Shaping a minibinder for a CENP-V/GFA domain-containing protein

How should a helix meet a surface where nonpolar side chains lie among charged and polar ones? Covering leucine, valine and proline is generally favorable, but covering arginine, lysine or threonine costs them water that a partner has to replace. This is the problem posed by a site on a CENP-V/GFA domain-containing protein from Gammaproteobacteria, approached here with a 68-residue minibinder.

Target sequence: MDSYDGNCGCGKVTFSLSLPKLLHQYSPRKCDCDFCVARDIAYLSDPEGLLDIECSEPLDVQRQGSDQAEFVSCPHCKSVIAATFQAREKRVGAVNAALLQARSALGESMVVSPKVLTPAQKVARWQTLWLTVKMPGGARR

Starting binder sequence: NLSKKEKKENFRAEAIAQIALEIAQAKGDKELSQILRSIIARMKEAKKKGETVKELMEEAIKVLKARQ

Folding the sequences together gives this model.
């Protein structure tokens, strides 16, 4: 397991990402939904990974449209940190790869279209692909 | 030239194959991952030539069913 640091645009949110592989072995996934395209987000995850998010203020947590995922953002600069989903026993998620300090080491991104899936298939996909997320309580909604 | 319906079908086929690849990679199935990468590359080439990817999608489904 190697650890990689990152932060939001203004620095108020920081995070540590633990992964079982080196960054160059990952290809971040660009979701083609309107929300993610507008922000040019590419997500990074590994089911054996851990994202530990730190912020001195409550994080912004919002859903988009009818989607079941919750987007975690900086309360100050509004950078999207991660897409998350609260499963029964743990929160899972995928981090915005552009916020990693070592992002230049990442493999080439690829486009994915989860919108072709049913809601249940999206949840199953998240529970298969996403990493464990730890974040402070008291989210701003 | 492909119809609007055929273009939509090509889009869905590649999207599903990409999702199958993500899952194979997350499960550490290197053999299935390599097979799916090959099929997806062939889908991209067929789409550049204005061809449907129906046969390639059937190939992907057959491989996935064989490994269940």
């Amino acid at each position: 397991m190697d650890s990689y640091d990152g932060n939001c645009g203004c620095g108020k949110v920081t995070f540590s990402l633990s992964l079982p592989k080196l960054l160059h072995q990952y290809s971040p996934r660009k979701c083609d939904c309107d929300f993610c395209v507008a922000r040019d987000i590419a997500y990074l995850s590994d089911p054996e990974g851990l994202l530990d998010i730190e912020c001195s203020e409550p994080l912004d947590v919002q859903r988009q449209g009818s989607d079941q995922a919750e987007f975690v953002s900086c309360p100050h600069c509004k950078s999207v940190i991660a897409a998350t989903f609260q499963a029964r026993e743990k929160r899972v998620g995928a981090v915005n790869a552009a916020l990693l300090q070592a992002r230049s080491a990442l493999g080439e991104s690829m486009v994915v279209s989860p919108k072709v899936l049913t809601p249940a298939q999206k949840v199953a996909r998240w529970q298969t692909l996403w990493l464990t997320v730890k974040m402070p309580g008291g989210a701003r909604r | 030239n492909l119809s609007k319906k055929e273009k939509k079908e090509n889009f869905r086929a590649e999207a599903i194959a990409q999702i199958a690849l993500e899952i194979a990679q997350a499960k550490g199935d290197k053999e299935l991952s390599q097979i799916l990468r090959s099929i997806i590359a062939r889908m991209k080439e067929a789409k550049k030539k204005g061809e449907t990817v129906k046969e390639l999608m059937e190939e992907a489904i057959k491989v996935l069913k064989a490994r269940q």

All structures and outcomes here are computed predictions, and none has been measured in a laboratory.

The starting binder meets the target with its first helix. Binder F11 rests on target S113 and K115, binder A15 on target V116, and binder I19 on target L117. Binder E22 forms salt bridges with target R29 and R125 and lies against target R29, V112 and L129. Farther along, binder I23 meets target T128, and binder A26 meets target P47.

Each design makes one mutation in this helix and is compared with the template, meaning the best design so far.

Design 1. Is A26L likely to make the binder stickier toward the target? Result: No, it is predicted to be far less sticky. The alanine sits against P47 in a target loop. Leucine leaves that proline for target Y26 and L129, and a backbone hydrogen bond to target K21 appears. The new contacts do not compensate, which suggests that a bulky side chain fits poorly here.

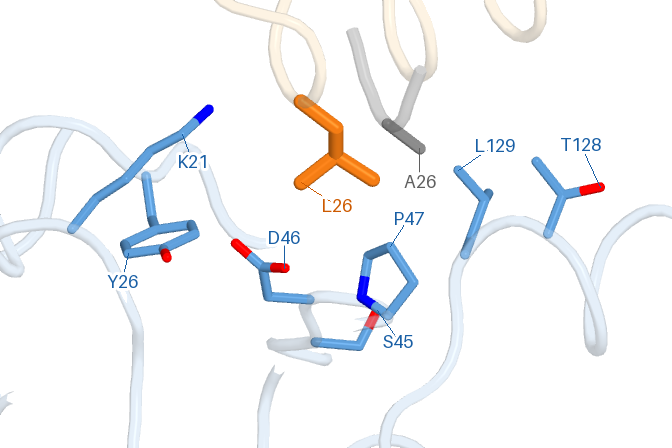
Binder mutation A26L, with the old side chain gray, the new one orange, and target residues including K21, Y26, P47 and L129 blue. Throughout, dashed lines are the polar contacts of just the one model drawn; a bond that most other predictions lack is treated as absent in the text.

Design 2. Is A26Q bad news for binding? Result: Yes, predicted binding suffers. Glutamine also gives up target P47, touching target L129 and making the backbone hydrogen bond to K21, while binder L21 gains contact with target M110. Since a polar and a nonpolar replacement both lose to alanine, size is the likely shared problem. The template keeps A26.

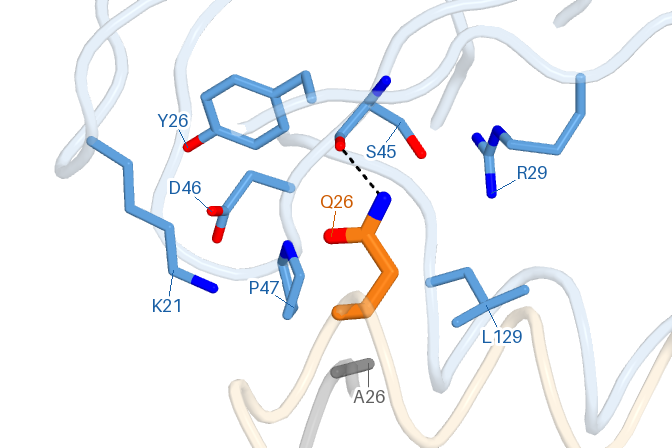
Binder mutation A26Q near target K21, Y26, P47 and L129.

Design 3. Does I19S give the target a stronger partner than the template? Result: No, a much weaker one is expected. Isoleucine makes a hydrophobic contact with target L117, whereas the serine variant cannot be placed reliably on the target. A short, polar side chain probably offers too little surface to hold this part of the helix down.

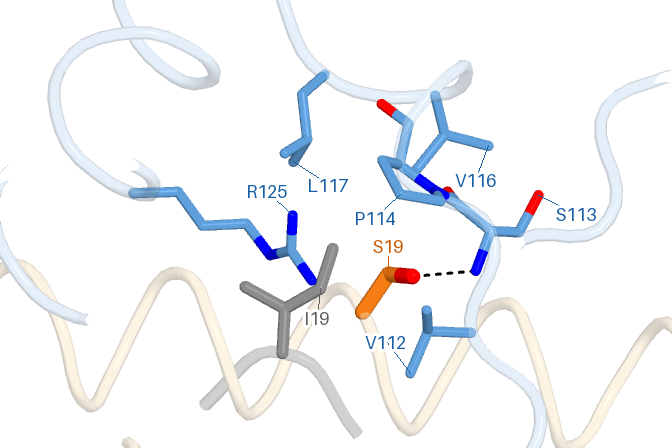
Binder mutation I19S near target P114, V116, L117 and R125.

Design 4. Is binding better after E22R, or not? Result: It is not, and the prediction is far worse. Glutamate pairs with target R29 and R125, and with arginine in its place no dependable arrangement of the complex emerges. The natural inference is that a positive side chain both forfeits the salt bridges and repels their former partners.

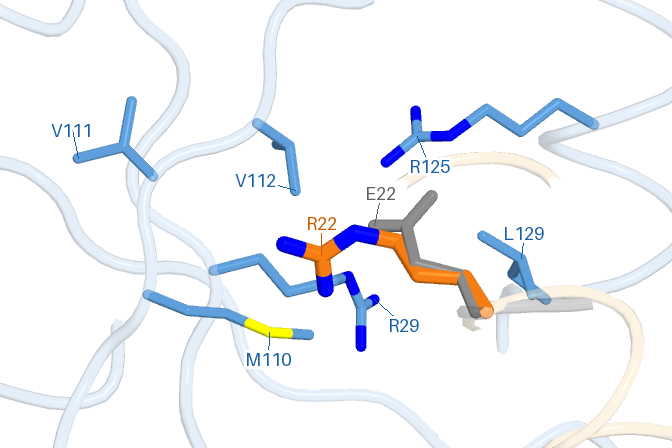
Binder mutation E22R, overlaid on the earlier design's pose, near target R29, V112, R125 and L129.

Design 5. Would the I19W variant be a stronger or a weaker candidate for binding? Result: Stronger, according to the prediction. Where isoleucine touches target L117, tryptophan lies against A124 and R125 in a target helix and hydrogen-bonds to target T128. Its broad ring and NH donor seem well matched to this partly polar patch.

The binder also shifts. Its A15 moves from target V116 to L117, its Q18 reaches target V112, and its A26 gains a backbone hydrogen bond to target K21, while its F11 leaves target S113 and K115. The benefit may come partly from this reseating. I19W is carried forward in the new template.

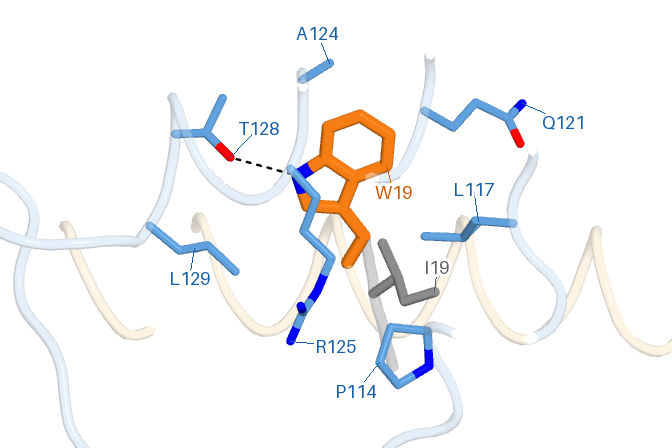
Binder mutation I19W near target L117, A124, R125 and T128.

Design 6. Is E22A likely to make the binder stickier? Result: No, it is modelled as much less sticky. In the new template, glutamate still bridges to target R29 and R125 and leans on R29 and L129. With alanine, the binder has no convincing placement. Alanine brings no positive charge, so losing the glutamate's interactions appears damaging even without repulsion.

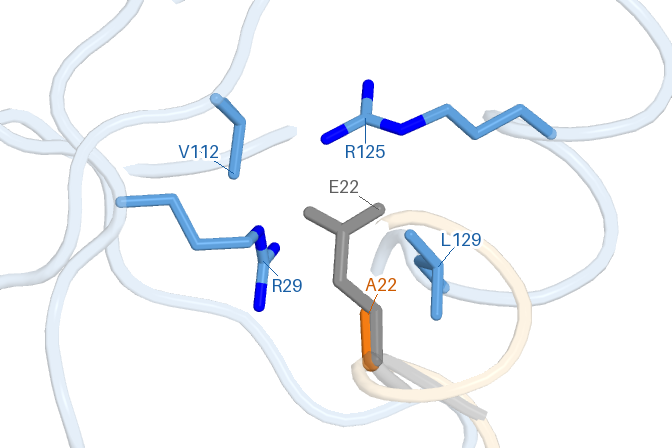
Binder mutation E22A, overlaid on the earlier design's pose, near target R29, V112, R125 and L129.

Design 7. Does E22W spell trouble for binding? Result: Yes, computed binding suffers badly. Tryptophan replaces the carboxylate that pairs with target R29 and R125, and the binder's position becomes uncertain. Aromatic rings can stack against arginine, but here that seems no substitute for an opposite charge.

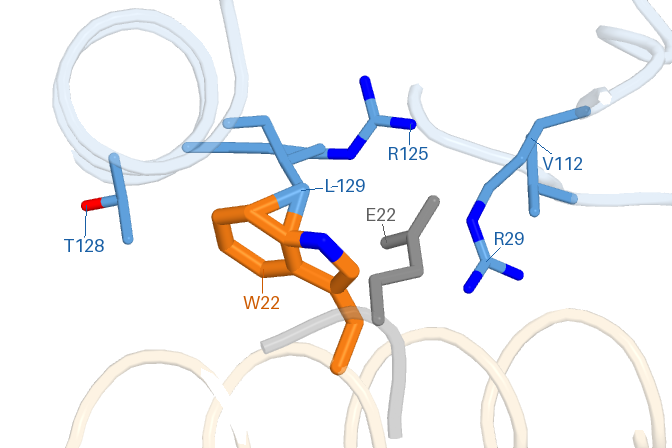
Binder mutation E22W near target R29, R125, T128 and L129.

Design 8. Does the target gain a stronger partner with W19L? Result: No, a far weaker one is predicted. Leucine keeps contact with target R125 but trades A124 and the T128 hydrogen bond for target P114 and L117. The binder shifts, bringing its F11 onto target K115 and its R12 and A15 onto target V116. Binder A15 loses target L117, binder Q18 loses target V112, and binder A26 loses its bond to target K21. Hydrophobicity alone apparently cannot do the tryptophan's job.

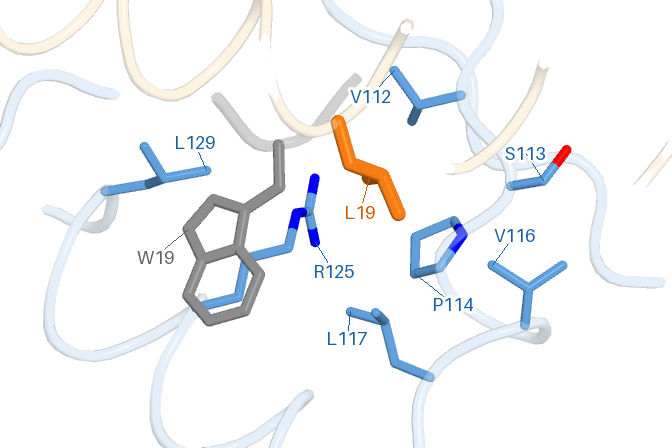
Binder mutation W19L near target P114, V116, L117 and R125.

Design 9. Is binding better after Q18I, or not? Result: Better, yes, in the prediction. Glutamine rests against target V112, while isoleucine only grazes M110 and V112, both strand residues of the target. A nonpolar side chain may suit those neighbors by sparing an amide the loss of its water, but such light contacts do not really explain the gain. Q18I joins I19W in the template.

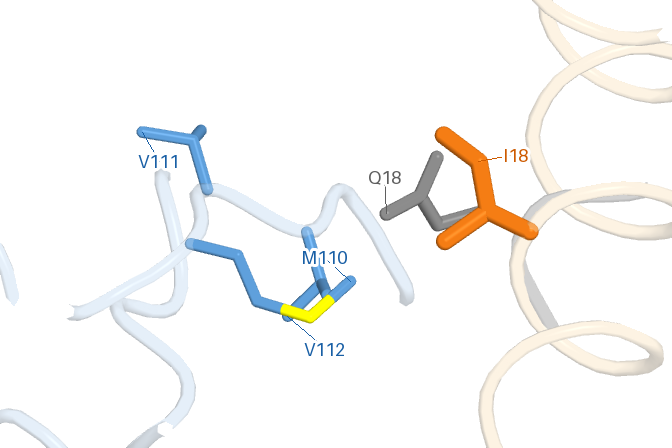
Binder mutation Q18I near target M110, V111 and V112.

Design 10. Would I23V make a stronger or a weaker candidate? Result: Neither, as predicted binding is about the same. Isoleucine sits against target T128, and valine, one carbon smaller, just brushes target T128 and L129. The position seems to tolerate a small trim that preserves a branched, nonpolar side chain. The template retains I23.

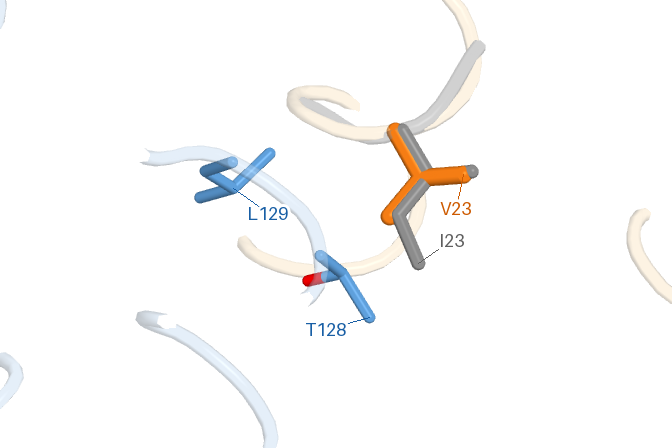
Binder mutation I23V near target T128 and L129.

Design 11. Is the binder likely to be stickier with I16M? Result: No, it is expected to be less sticky. Isoleucine and methionine both skim target L117 and Q121, so the contacts leave the difference unexplained. One possibility is that the more flexible methionine costs more to hold in place and earns nothing in return.

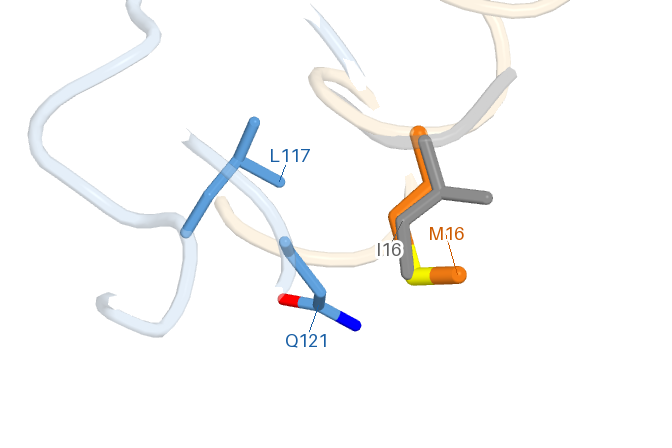
Binder mutation I16M near target L117 and Q121.

Design 12. Is E22D bad news for binding? Result: Yes, predicted binding falls sharply. Glutamate reaches target R29 and R125 and lies along L129, but the aspartate variant yields no trustworthy complex. Aspartate keeps the negative charge and is one methylene shorter, so reach probably matters here as well as charge.

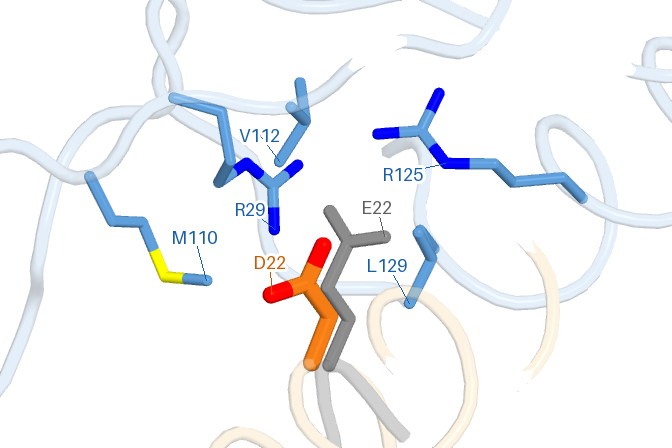
Binder mutation E22D, overlaid on the earlier design's pose, near target R29, R125 and L129.

Design 13. Does R12I offer the target a stronger partner than the template? Result: No, it is modelled as a weaker one. Arginine hydrogen-bonds to the backbone of target V116, and isoleucine can only rest against that residue. Binder F11 picks up target S113, K115 and V116, but binder A15 loses target L117, and binder W19 loses target A124 and its bond to T128. The arginine may help hold the helix in an orientation that serves those other positions.

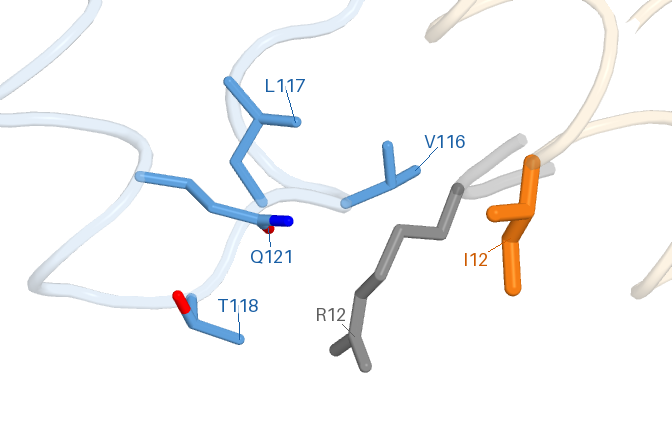
Binder mutation R12I near target V116, L117, T118 and Q121.

Design 14. Does binding improve after I23A, or not? Result: It does not, and is computed to be much worse. Alanine loses the isoleucine's contact with target T128 and scarcely reaches L129. Binder W19 gains target L129, while binder A15 comes away from target L117. Given that valine is tolerated, the position seems to need a minimum of nonpolar bulk that a methyl group cannot supply.

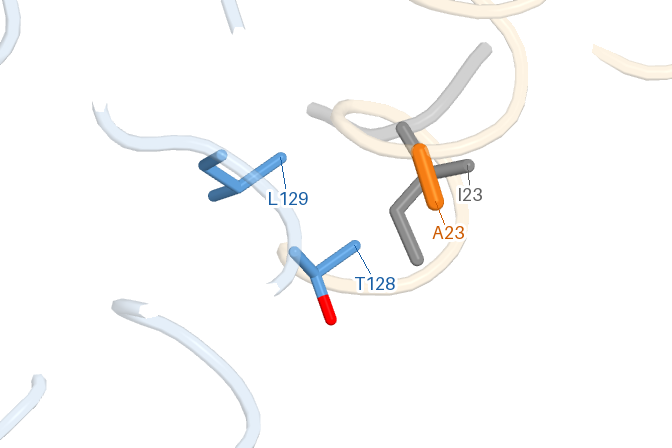
Binder mutation I23A near target T128 and L129.

Design 15. Would the A15V variant be a stronger or a weaker candidate? Result: Far weaker, by prediction. Alanine touches target L117. Valine keeps that contact and adds target S113 and V116, and binder F11 also gains target V116. The added contacts do not account for the loss, though a branched side chain may crowd this close approach, and valine favors a helix less than alanine does.

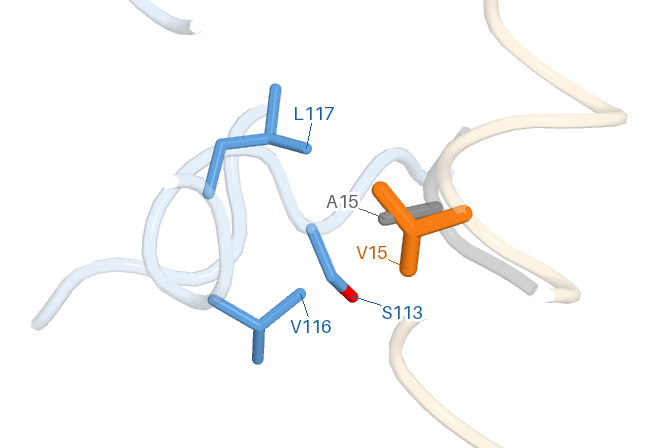
Binder mutation A15V near target S113, V116 and L117.

Design 16. Is I16Q likely to make the binder stickier toward the target? Result: No, it is predicted to be much less sticky. Isoleucine makes only glancing contact with target L117 and Q121, yet with glutamine the binder finds no well-defined position. Taken with the milder loss for methionine, this suggests that both nonpolar character and shape count here, even where direct contact is slight.

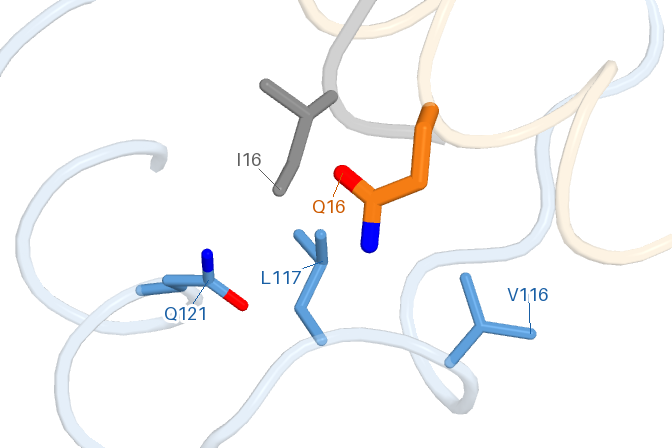
Binder mutation I16Q near target V116, L117 and Q121.

Design 17. Is W19Q a setback for binding? Result: Yes, modelled binding suffers greatly. Tryptophan covers target A124 and R125 and bonds to T128, whereas the glutamine variant cannot be positioned with any certainty. Glutamine can also donate a hydrogen bond, so a donor without the large ring appears insufficient.

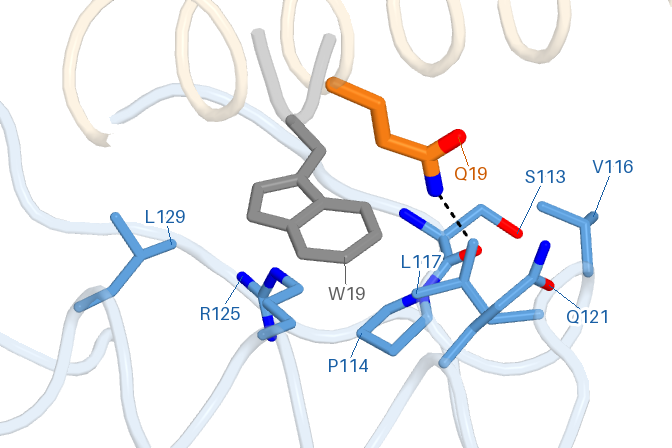
Binder mutation W19Q near target P114, L117, Q121 and R125.

Design 18. Does R12L give the target a stronger partner? Result: No, a much weaker one is predicted. Leucine exchanges the hydrogen bond to the backbone of target V116 for simple contact with that residue, and binder A15 again loses target L117. Both nonpolar replacements do worse than arginine, consistent with a useful hydrogen bond. The contacts do not show why leucine costs more than isoleucine.

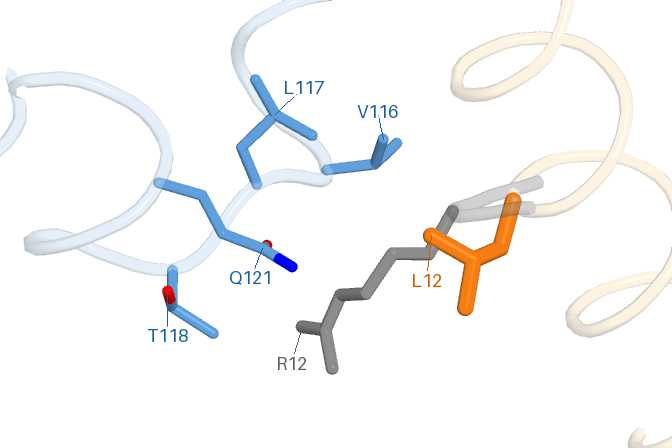
Binder mutation R12L near target V116, L117, T118 and Q121.

Design 19. Is binding better after W19H, or not? Result: It is not, and is expected to be far worse. Histidine touches target L117 and R125 but lacks the tryptophan's contact with A124 and bond to T128. Binder F11 gains target S113, K115 and V116. Meanwhile binder R12 loses its bond to target V116, binder A15 leaves target L117, and binder I23 leaves target T128. Although histidine has an aromatic ring and an NH, it is probably too small to seat the helix in the same way.

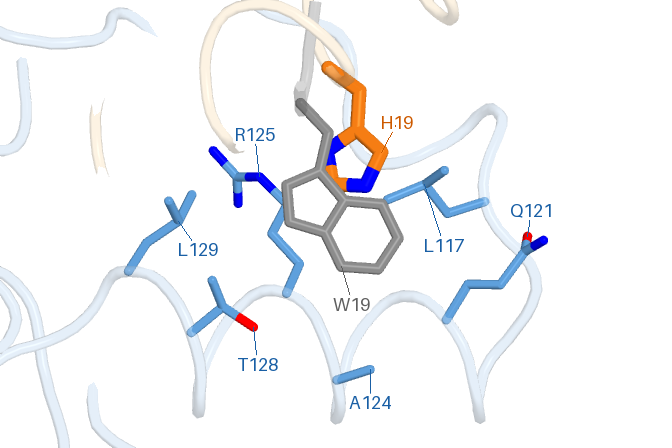
Binder mutation W19H near target L117, A124, R125 and T128.

The best design overall is design 9, which carries I19W and Q18I. It is predicted to bind far better than the starting binder, and its interface is modelled with confidence.

Final binder sequence: NLSKKEKKENFRAEAIAIWALEIAQAKGDKELSQILRSIIARMKEAKKKGETVKELMEEAIKVLKARQ

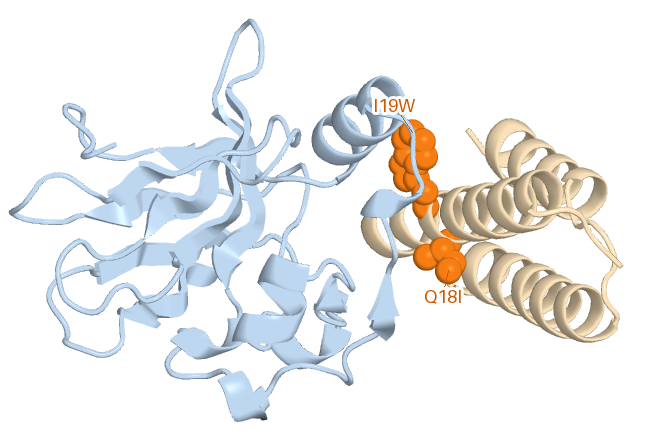
The whole final complex, with the target pale blue, the binder pale orange, and the side chains introduced by Q18I and I19W as orange spheres.

What, then, does this target want from a binder? The predictions favor a helix anchored by E22 and W19. Binder position 22 calls for a negative charge with the reach of glutamate, to pair with target R29 and R125. Position 19 does best with tryptophan, whose broad ring covers target A124 and R125 while hydrogen-bonding to T128.

Around these anchors, the predictions favor arginine at binder position 12, bonding to the backbone of target V116, and alanine at positions 15 and 26, close against target L117 and P47. Binder Q25 and A26 add backbone hydrogen bonds to target K21. Isoleucine is favored at binder positions 16 and 18 despite its light contacts, and either isoleucine or valine serves at 23.

The predictions argue against shortening, neutralizing or reversing the charge of binder E22, replacing W19 with something smaller, enlarging A15 or A26, cutting I23 down to alanine, making I16 polar or more flexible, and making R12 nonpolar. They also give no reward for extra contact alone, since every design that brings binder F11 back onto the target is predicted to bind worse than its template.